A nanobody against a bacterial ArsR family transcriptional regulator

Target sequence: MQLDPVIHAPVRLQIVALLAAADEAEFGFVRDQVGVSDSVLSKHASALEGAGYVEIRKGYIGKRPRTWLKLSLQGRRAYTLHVAALQTIVARSGLTLAPE

Starting nanobody (VHH) sequence: QVQLVESGGGSVQAGGSLRLSCAASGNGVLFIFMGWFRQAPGKEREGVAALMLLTGIKYYADSVKGRFTVSLDNAKNTVYLQMNSLKPEDTALYYCAALAISPGGSEDEGELQLYWGQGTQVTVSA

This is the structural model for those sequences.
């Protein structure tokens, strides 16, 4: 198994992991959970969208513009494979333990 | 720079309890996996308990199941090992280890690296 180079960047993996746990998340919430600036999140969300892993939805709540991020089906599949690759690396690091 | 700081080791009598802590820090670093290994004199280092941070899955050596519990404080990037019903066979130097992704030469890259703490001694007397 190989690590996905788009997902393996620290900020992008944090975004994808957060979105895998949520159905959809608002941009500001993702920004605050990941702990980055608007511009940094926008850059990485665009990279994930370009890879087909994240869908960006724009809209309004009242007069306030809002942006939501969602993991695409392709993105969820890629994340699942990436996590499996990380788990294989953990197993090879000499930690031969059974999950709880 | 990644740092793992262990604490909580000491001496106890058989049947006693100890709680180990491992505080992890590193700017821009994403911790993927954190766990505890131990090495007794004359023996190879072995895995004790660990946590896959992305999934929440916990791992235990057969010899400690039911006695040891690993847990995480996300807010502090700190992993704990609660050790109950301690036996003389648990006597060892206990190491915190973490698998983490560091930024490479740019924020578009990730380098997966394994980090080790200095170790904290646990001694269990009969």
């Amino acid at each position: 198994m190989q690590l996905d180079p788009v997902i393996h960047a620290p900020v992008r993996l944090q975004i994808v992991a957060l979105l895998a746990a949520a159905d959809e998340a608002e941009f500001g919430f993702v920004r605050d959970q990941v702990g980055v600036s608007d511009s940094v999140l926008s850059k990485h969300a665009s990279a994930l969208e370009g890879a087909g892993y994240v869908e960006i939805r724009k809209g309004y709540i009242g007069k306030r513009p809002r942006t939501w991020l969602k993991l695409s089906l392709q993105g969820r599949r890629a994340y699942t494979l990436h996590v499996a690759a990380l788990q294989t690396i953990v197993a090879r690091s000499g930690l031969t333990l059974a999950p709880e | 720079q990644v740092q793992l700081v262990e604490s909580g080791g000491g001496s106890v009598q058989a049947g006693g309890s100890l709680r180990l802590s491992c505080a992890a820090s590193g700017n821009g670093v994403l911790f993927i996996f954190m766990g505890w290994f131990r090495q007794a004199p004359g023996k190879e280092r072995e895995g004790v308990a660990a946590l896959m941070l992305l999934t929440g899955i916990k791992y235990y050596a057969d010899s400690v199941k039911g006695r040891f519990t690993v847990s995480l404080d996300n807010a502090k990037n700190t992993v704990y090992l609660q050790m109950n019903s301690l036996k003389p066979e648990d006597t060892a130097l206990y190491y915190c280890a973490a698998l983490a992704i560091s930024p490479g030469g740019s924020e578009d890259e990730g380098e997966l690296q394994l980090y080790w703490g200095q170790g904290t001694q646990v001694t269990v007397s009969a």

The site was largely helical. It took in target H8 to Q14, a patch at K43 and H44, a mostly nonpolar helix face around L86 and V90, and the tail from L95 to E100. Numbering runs sequentially along each chain and follows no antibody scheme. All structures and effects on binding were computed by a prediction model, and none was measured. Each variant was compared with the parent sequence, the best design up to that point.

The first variant combined F33M in CDR1 with M52N in CDR2. Binder F33 had rested on target V90 and L95, and M52 on target L86 and Q87. Predicted affinity decreased sharply. The nanobody could not be placed reliably, so there were no new contacts to inspect. Losing an aromatic ring and adding a polar amide probably suited this greasy surface poorly.

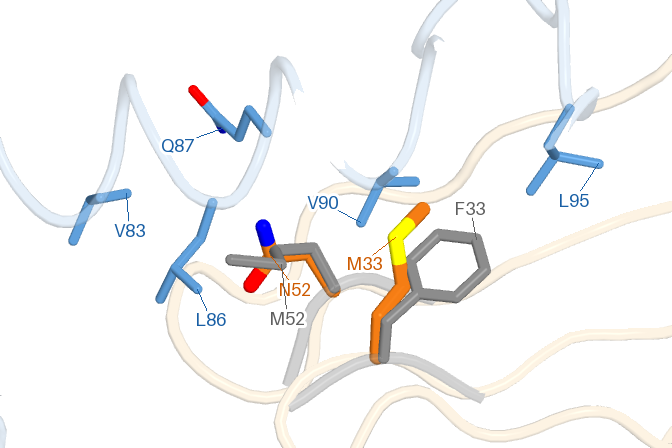
F33M and M52N laid onto the parent's pose, with old side chains in gray, new ones in orange and target V83, L86, Q87, V90 and L95 in blue. The close-ups each come from a single predicted structure, whose polar contacts are dashed; some don't hold up in repeat predictions, and the text doesn't count them.

L30T in CDR1 was paired with I101H in CDR3. Binder L30 had touched target P10, L13 and Q14, while I101 lay against target H8 and P10. Predicted affinity was far lower, and no dependable complex emerged. Both changes put more polar groups around target P10, which may need hydrocarbon neighbours.

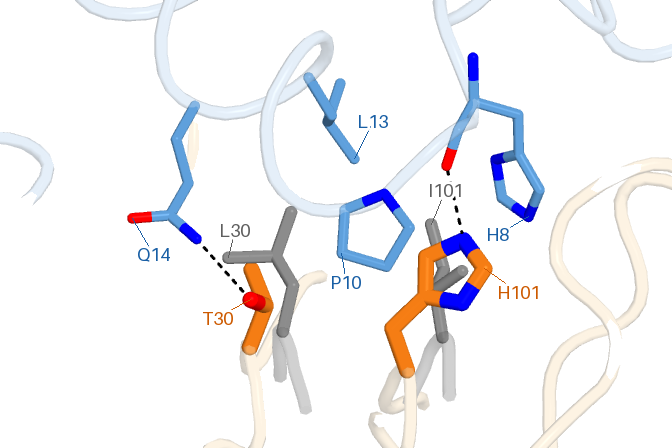
I101H and L30T with target H8, P10, L13 and Q14.

F33L altered the residue over target V90 and L95, and K58I replaced a CDR2 lysine whose backbone hydrogen-bonded to that of target E100. Predicted affinity was essentially unchanged, and the parent sequence stayed. L33 kept only target V90, I58 had no lasting contact, and binder L112 came away from target H8. Leucine apparently supplied enough nonpolar bulk at position 33.

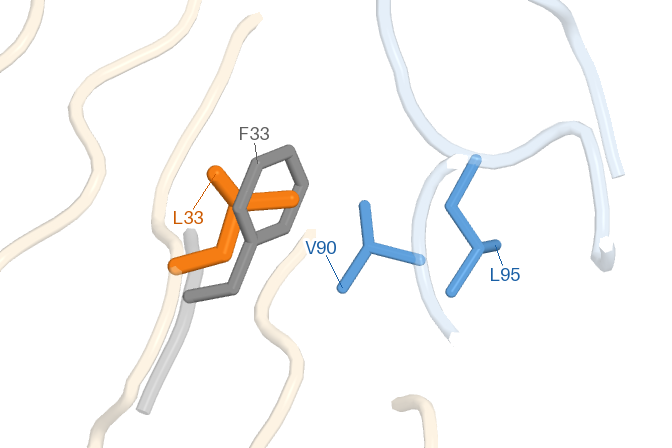
F33L with target V90 and L95.

The next changes were L54D, at a CDR2 residue touching target L13, and I101F, beside target H8 and P10. Together they were predicted to impair binding severely. The binding geometry became uncertain. A carboxylate against leucine would be costly to bury, and a rigid ring might fit poorly at 101, but the two effects could not be separated.

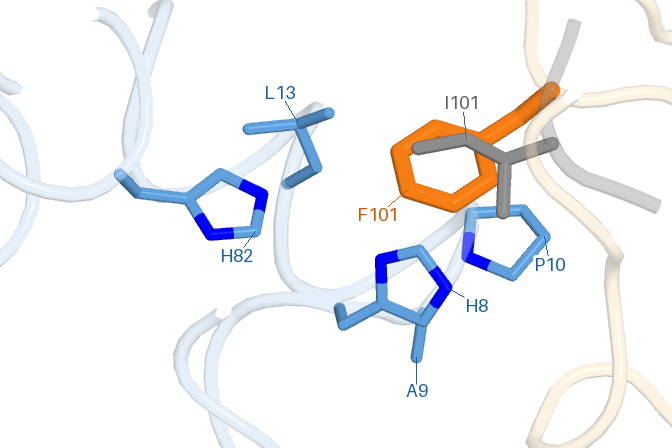
I101F with target H8, A9, P10, L13 and H82.

I57L and K58D changed neighbours in CDR2. Binder I57 had only grazed target Q87 and P99, and K58 had made the backbone bond to target E100. Predicted affinity held level. L57 brushed target Q87 and D58 had no stable partner, while binder L114 gained target L95 and binder E107 stopped packing against target K43. Tolerance of a charge reversal suggested that side chain 58 mattered little.

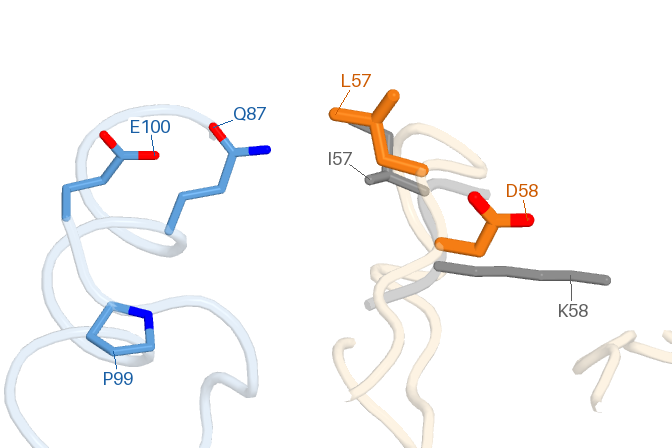
K58D and I57L with target Q87, P99 and E100.

L54M replaced the leucine on target L13, and E109M a CDR3 glutamate that skimmed target A9 and P10. There was no appreciable shift in predicted affinity. M54 reached target L13 and Y79, M109 lay against target L3, P5 and H8, and binder G110 formed a backbone hydrogen bond with target H8. However, binder D108 lost its salt bridges to target R12 and K43, so gains and losses may have cancelled.

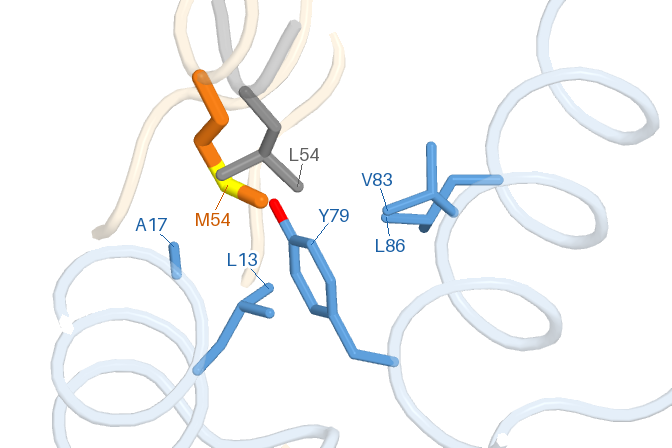
L54M with target L13, A17, Y79, V83 and L86.

L30E was tried with I57Y. The leucine had covered target P10, L13 and Q14, whereas the isoleucine hardly met target Q87 and P99. Predicted affinity decreased, and the model gave no trustworthy arrangement of the chains. A charge beside target P10 and L13 was a plausible cause, though the larger tyrosine could also have contributed.

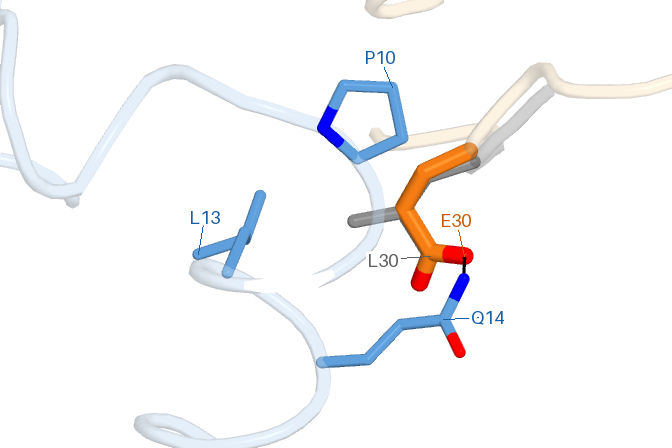
L30E with target P10, L13 and Q14.

Y59L changed a CDR2 tyrosine lying on target L97 and P99. Its companion, E107H, changed a CDR3 glutamate that contacted target H44 and formed a salt bridge with target K43. This variant had lower predicted affinity. L59 touched target L95 and L97, H107 moved to target V11, and binder D108 lost its salt bridge to target R12. Reduced coverage of the tail, weaker charge pairing or both may have been responsible.

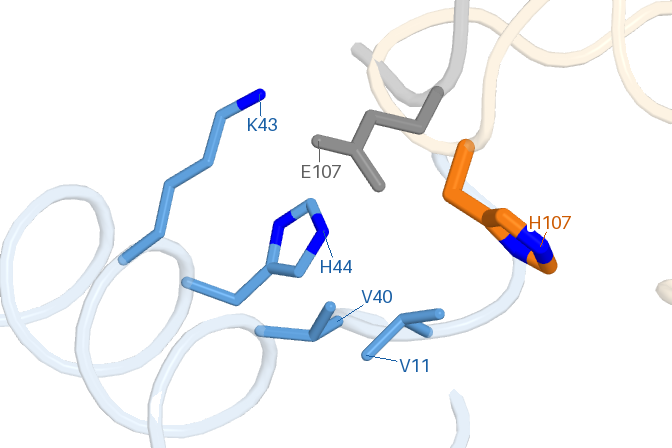
E107H with target V11, V40, K43 and H44.

Y59D and I101K put charges where the binder had met target L97 and P99, and target H8 and P10, respectively. A large decrease in predicted affinity followed, with no reliable placement of the nanobody. Both patches were largely nonpolar and probably offered little compensation for stripping water from a charged group.

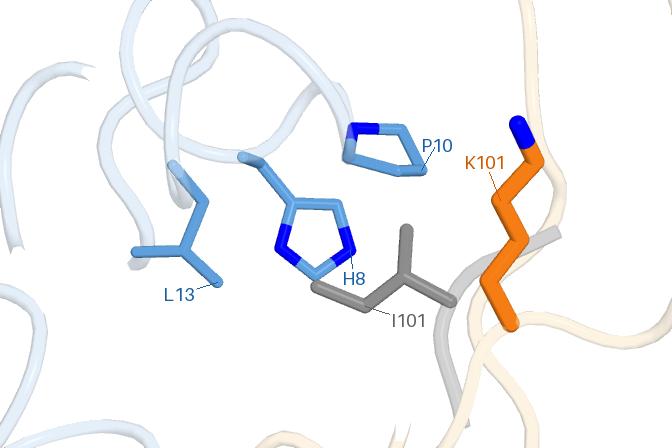
I101K with target H8, P10 and L13.

L30T returned, now with P103L in CDR3. Binder L30 had sat against target P10, L13 and Q14, and P103 had just reached target P10. The pair was predicted to impair binding. T30 hydrogen-bonded to target Q14 and the P10 backbone, L103 leaned on target P10, and binder G110 gained its backbone bond to target H8. These additions may not have repaid the loss of leucine packing at 30 or of proline's restraint on the loop.

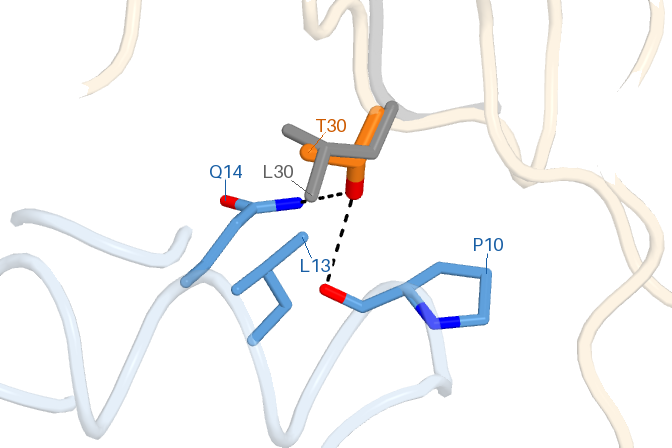
L30T with target P10, L13 and Q14.

M52F and I101L changed the methionine on target L86 and Q87 and the isoleucine on target H8 and P10. Predicted affinity increased, and both changes entered the parent sequence. F52 spread across target V83, L86, Q87 and V90, and L101 across target H8, A9, P10 and L13. Binder G110 gained the backbone bond to target H8, while binder E107 lost packing against target K43. A broad ring on the helix and a differently branched chain near target P10 probably filled the interface better, though neither change was tested alone.

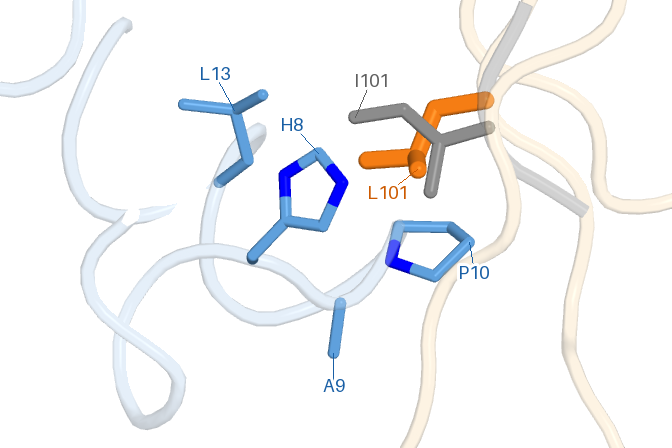
I101L with target H8, A9, P10 and L13.

On this parent sequence, Y59L was combined with D108V. Binder Y59 had covered target L97, A98 and P99, and D108 had formed salt bridges with target R12 and K43 plus a backbone hydrogen bond to R12. Predicted affinity was lower. L59 kept the same partners, but V108 only grazed target A9 and R12. Lost charge pairing was a likely cost, possibly alongside the smaller side chain at 59, despite gains elsewhere such as binder L30 on target P10.

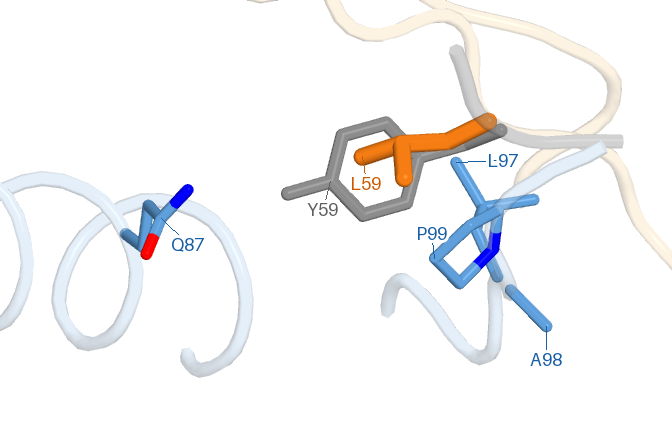
Y59L with target Q87, L97, A98 and P99.

I57T came with L114Y in CDR3. In the parent sequence, I57 rested on target P99 and L114 had no persistent contact. The variant was predicted to improve binding and became the parent sequence. T57 lightly touched target Q87 and P99, while Y114 lay against target S93 and L95 and hydrogen-bonded to S93. Tyrosine's reach and hydroxyl seemed well matched to this partly polar spot, although a contribution from I57T could not be excluded.

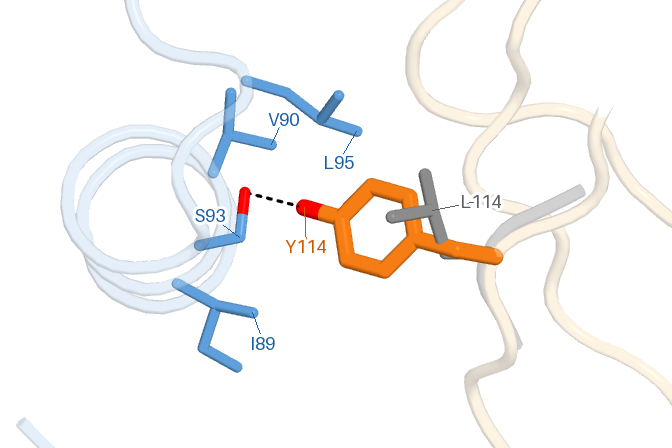
L114Y with target I89, V90, S93 and L95.

L101N and G110T both fell in CDR3. Binder L101 had contacted target H8, A9, P10 and L13, and G110 had bonded to the target H8 backbone. Predicted affinity decreased steeply. N101 packed and hydrogen-bonded with target H8 alone, and T110 touched target P10. Binder P103, E107 and D108 each lost a contact, to target P10, H44 and R12 respectively. The loop had probably shifted, through loss of either the leucine's packing or the glycine's flexibility.

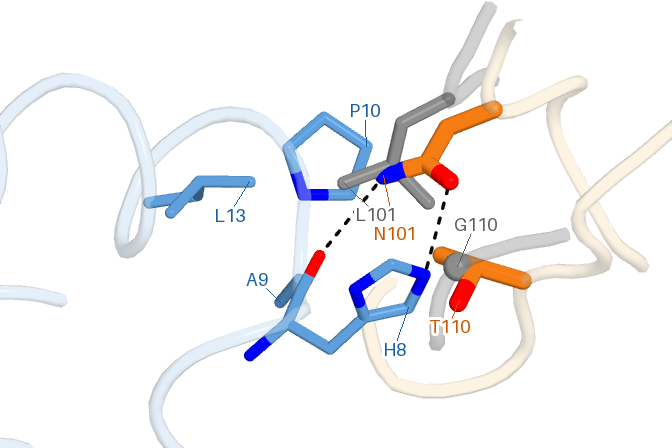
L101N and G110T with target H8, A9, P10 and L13.

S102V changed a CDR3 serine at the edge of target P10, and E107D shortened the glutamate on target K43 and H44. Predicted affinity stayed about the same. V102 remained peripheral, and D107 made no consistent contact. Binder D108 picked up target H44 but lost its backbone bond to target R12, and binder L30 and E109 gained target P10 and P5. The salt bridge from 107 thus appeared dispensable, or at least replaceable.

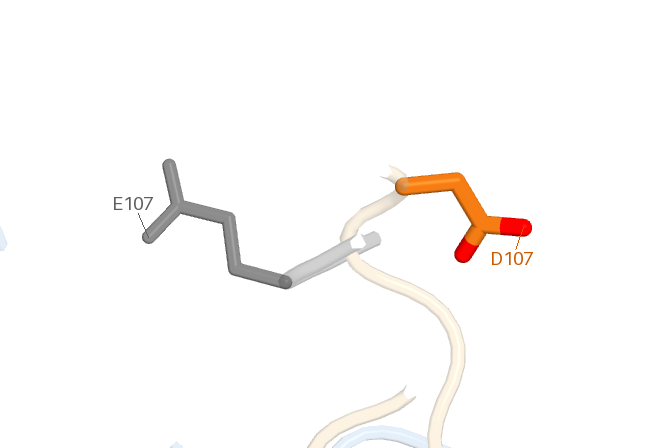
E107D with the old binder laid onto the new pose and no target residue near enough to draw.

S102I and P103S altered adjacent residues at target P10, which the serine had skimmed and the proline had pressed against. The predicted effect on binding was neutral. Both new side chains made only glancing contact with target P10, suggesting that close packing from these positions was not essential.

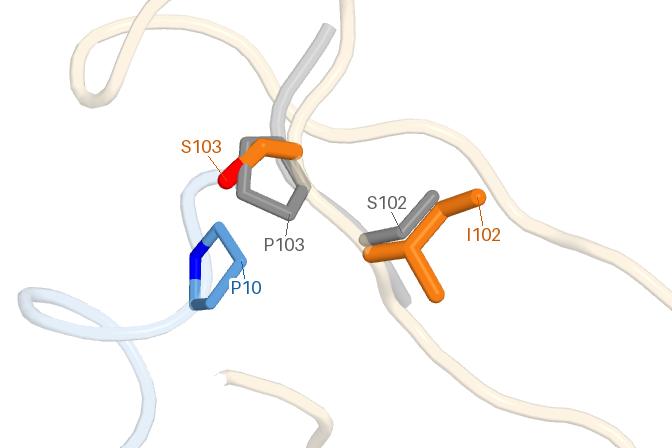
P103S and S102I with target P10.

F33L was tried again, this time with E109S. Binder F33 had lain on target V90 and L95, and E109 loosely beside target H8, A9 and P10. Predicted affinity was comparable to that of the parent sequence, which was retained. L33 kept both partners, and S109 brushed the same target stretch plus R12. Leucine again seemed an adequate nonpolar substitute at 33.

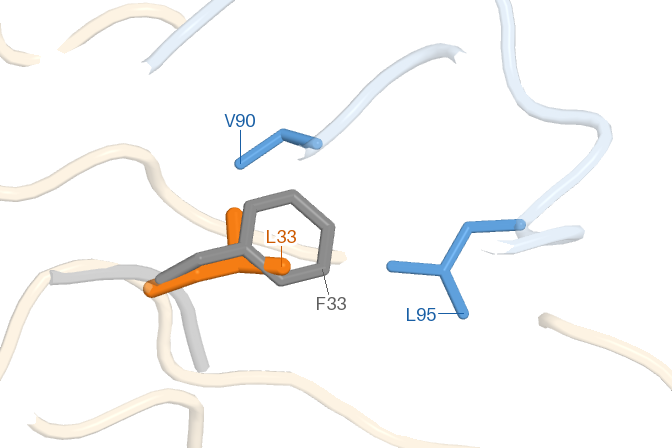
F33L with target V90 and L95.

F52G replaced the ring spanning target V83, L86, Q87 and V90, and L101F the leucine on target H8, A9, P10 and L13. Predicted affinity was much lower. G52 had no sustained contact, whereas F101 kept the leucine's partners. Binder L112 left target L86 and binder P103 left target P10, although binder Y59 gained a hydrogen bond to target Q87. Uncovering the helix was the most evident explanation, but the ring at 101 may also have disturbed CDR3.

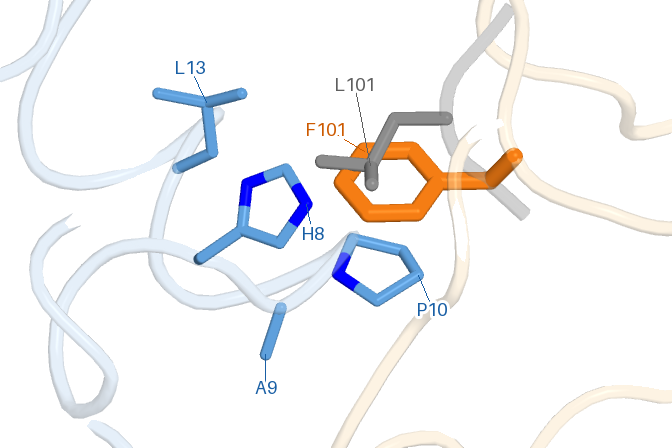
L101F with target H8, A9, P10 and L13.

The best design carried M52F, I57T, I101L and L114Y. Its interface was confidently modelled, and its predicted affinity was far higher than that of the starting nanobody.

Final sequence: QVQLVESGGGSVQAGGSLRLSCAASGNGVLFIFMGWFRQAPGKEREGVAALFLLTGTKYYADSVKGRFTVSLDNAKNTVYLQMNSLKPEDTALYYCAALALSPGGSEDEGELQYYWGQGTQVTVSA

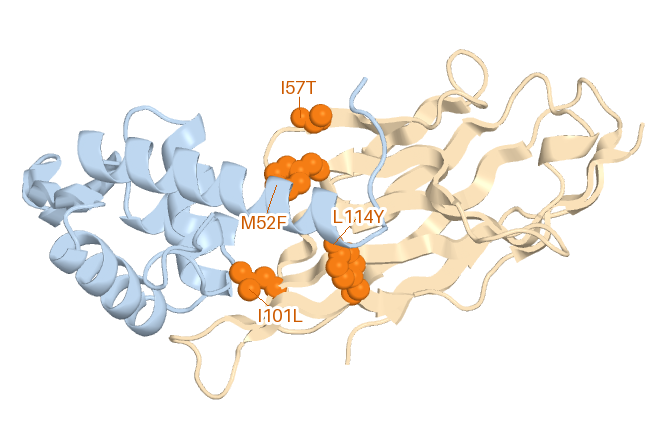
The final complex, with the target in pale blue, the binder in pale orange and side chains that differ from the start as orange spheres.

The predictions favored nonpolar coverage of two target surfaces: phenylalanine at binder 52 on the helix from V83 to V90, and leucines at binder 30 and 101 on the stretch from H8 to Q14. Around these, they accepted phenylalanine or leucine at binder 33 and leucine or methionine at 54. They favored tyrosines at binder 114 and 59 along target S93 to P99, glycine at binder 110 beside the target H8 backbone, and aspartate at binder 108 facing target R12 and K43, although one variant lost those salt bridges at no net cost. Binder positions 57, 58, 102, 103, 107 and 109 each tolerated at least one substitution.

The predictions disfavored variants with polar or charged residues at binder 30, 52, 54 or 101, even where new hydrogen bonds formed. The same held for glycine at 52, phenylalanine at 101 and replacement of the tyrosine at 59. Because every change came in a pair, these preferences remained inferences, but together they pointed to well-fitted hydrophobic side chains at the core and polar groups where the target offered a partner without sacrificing packing.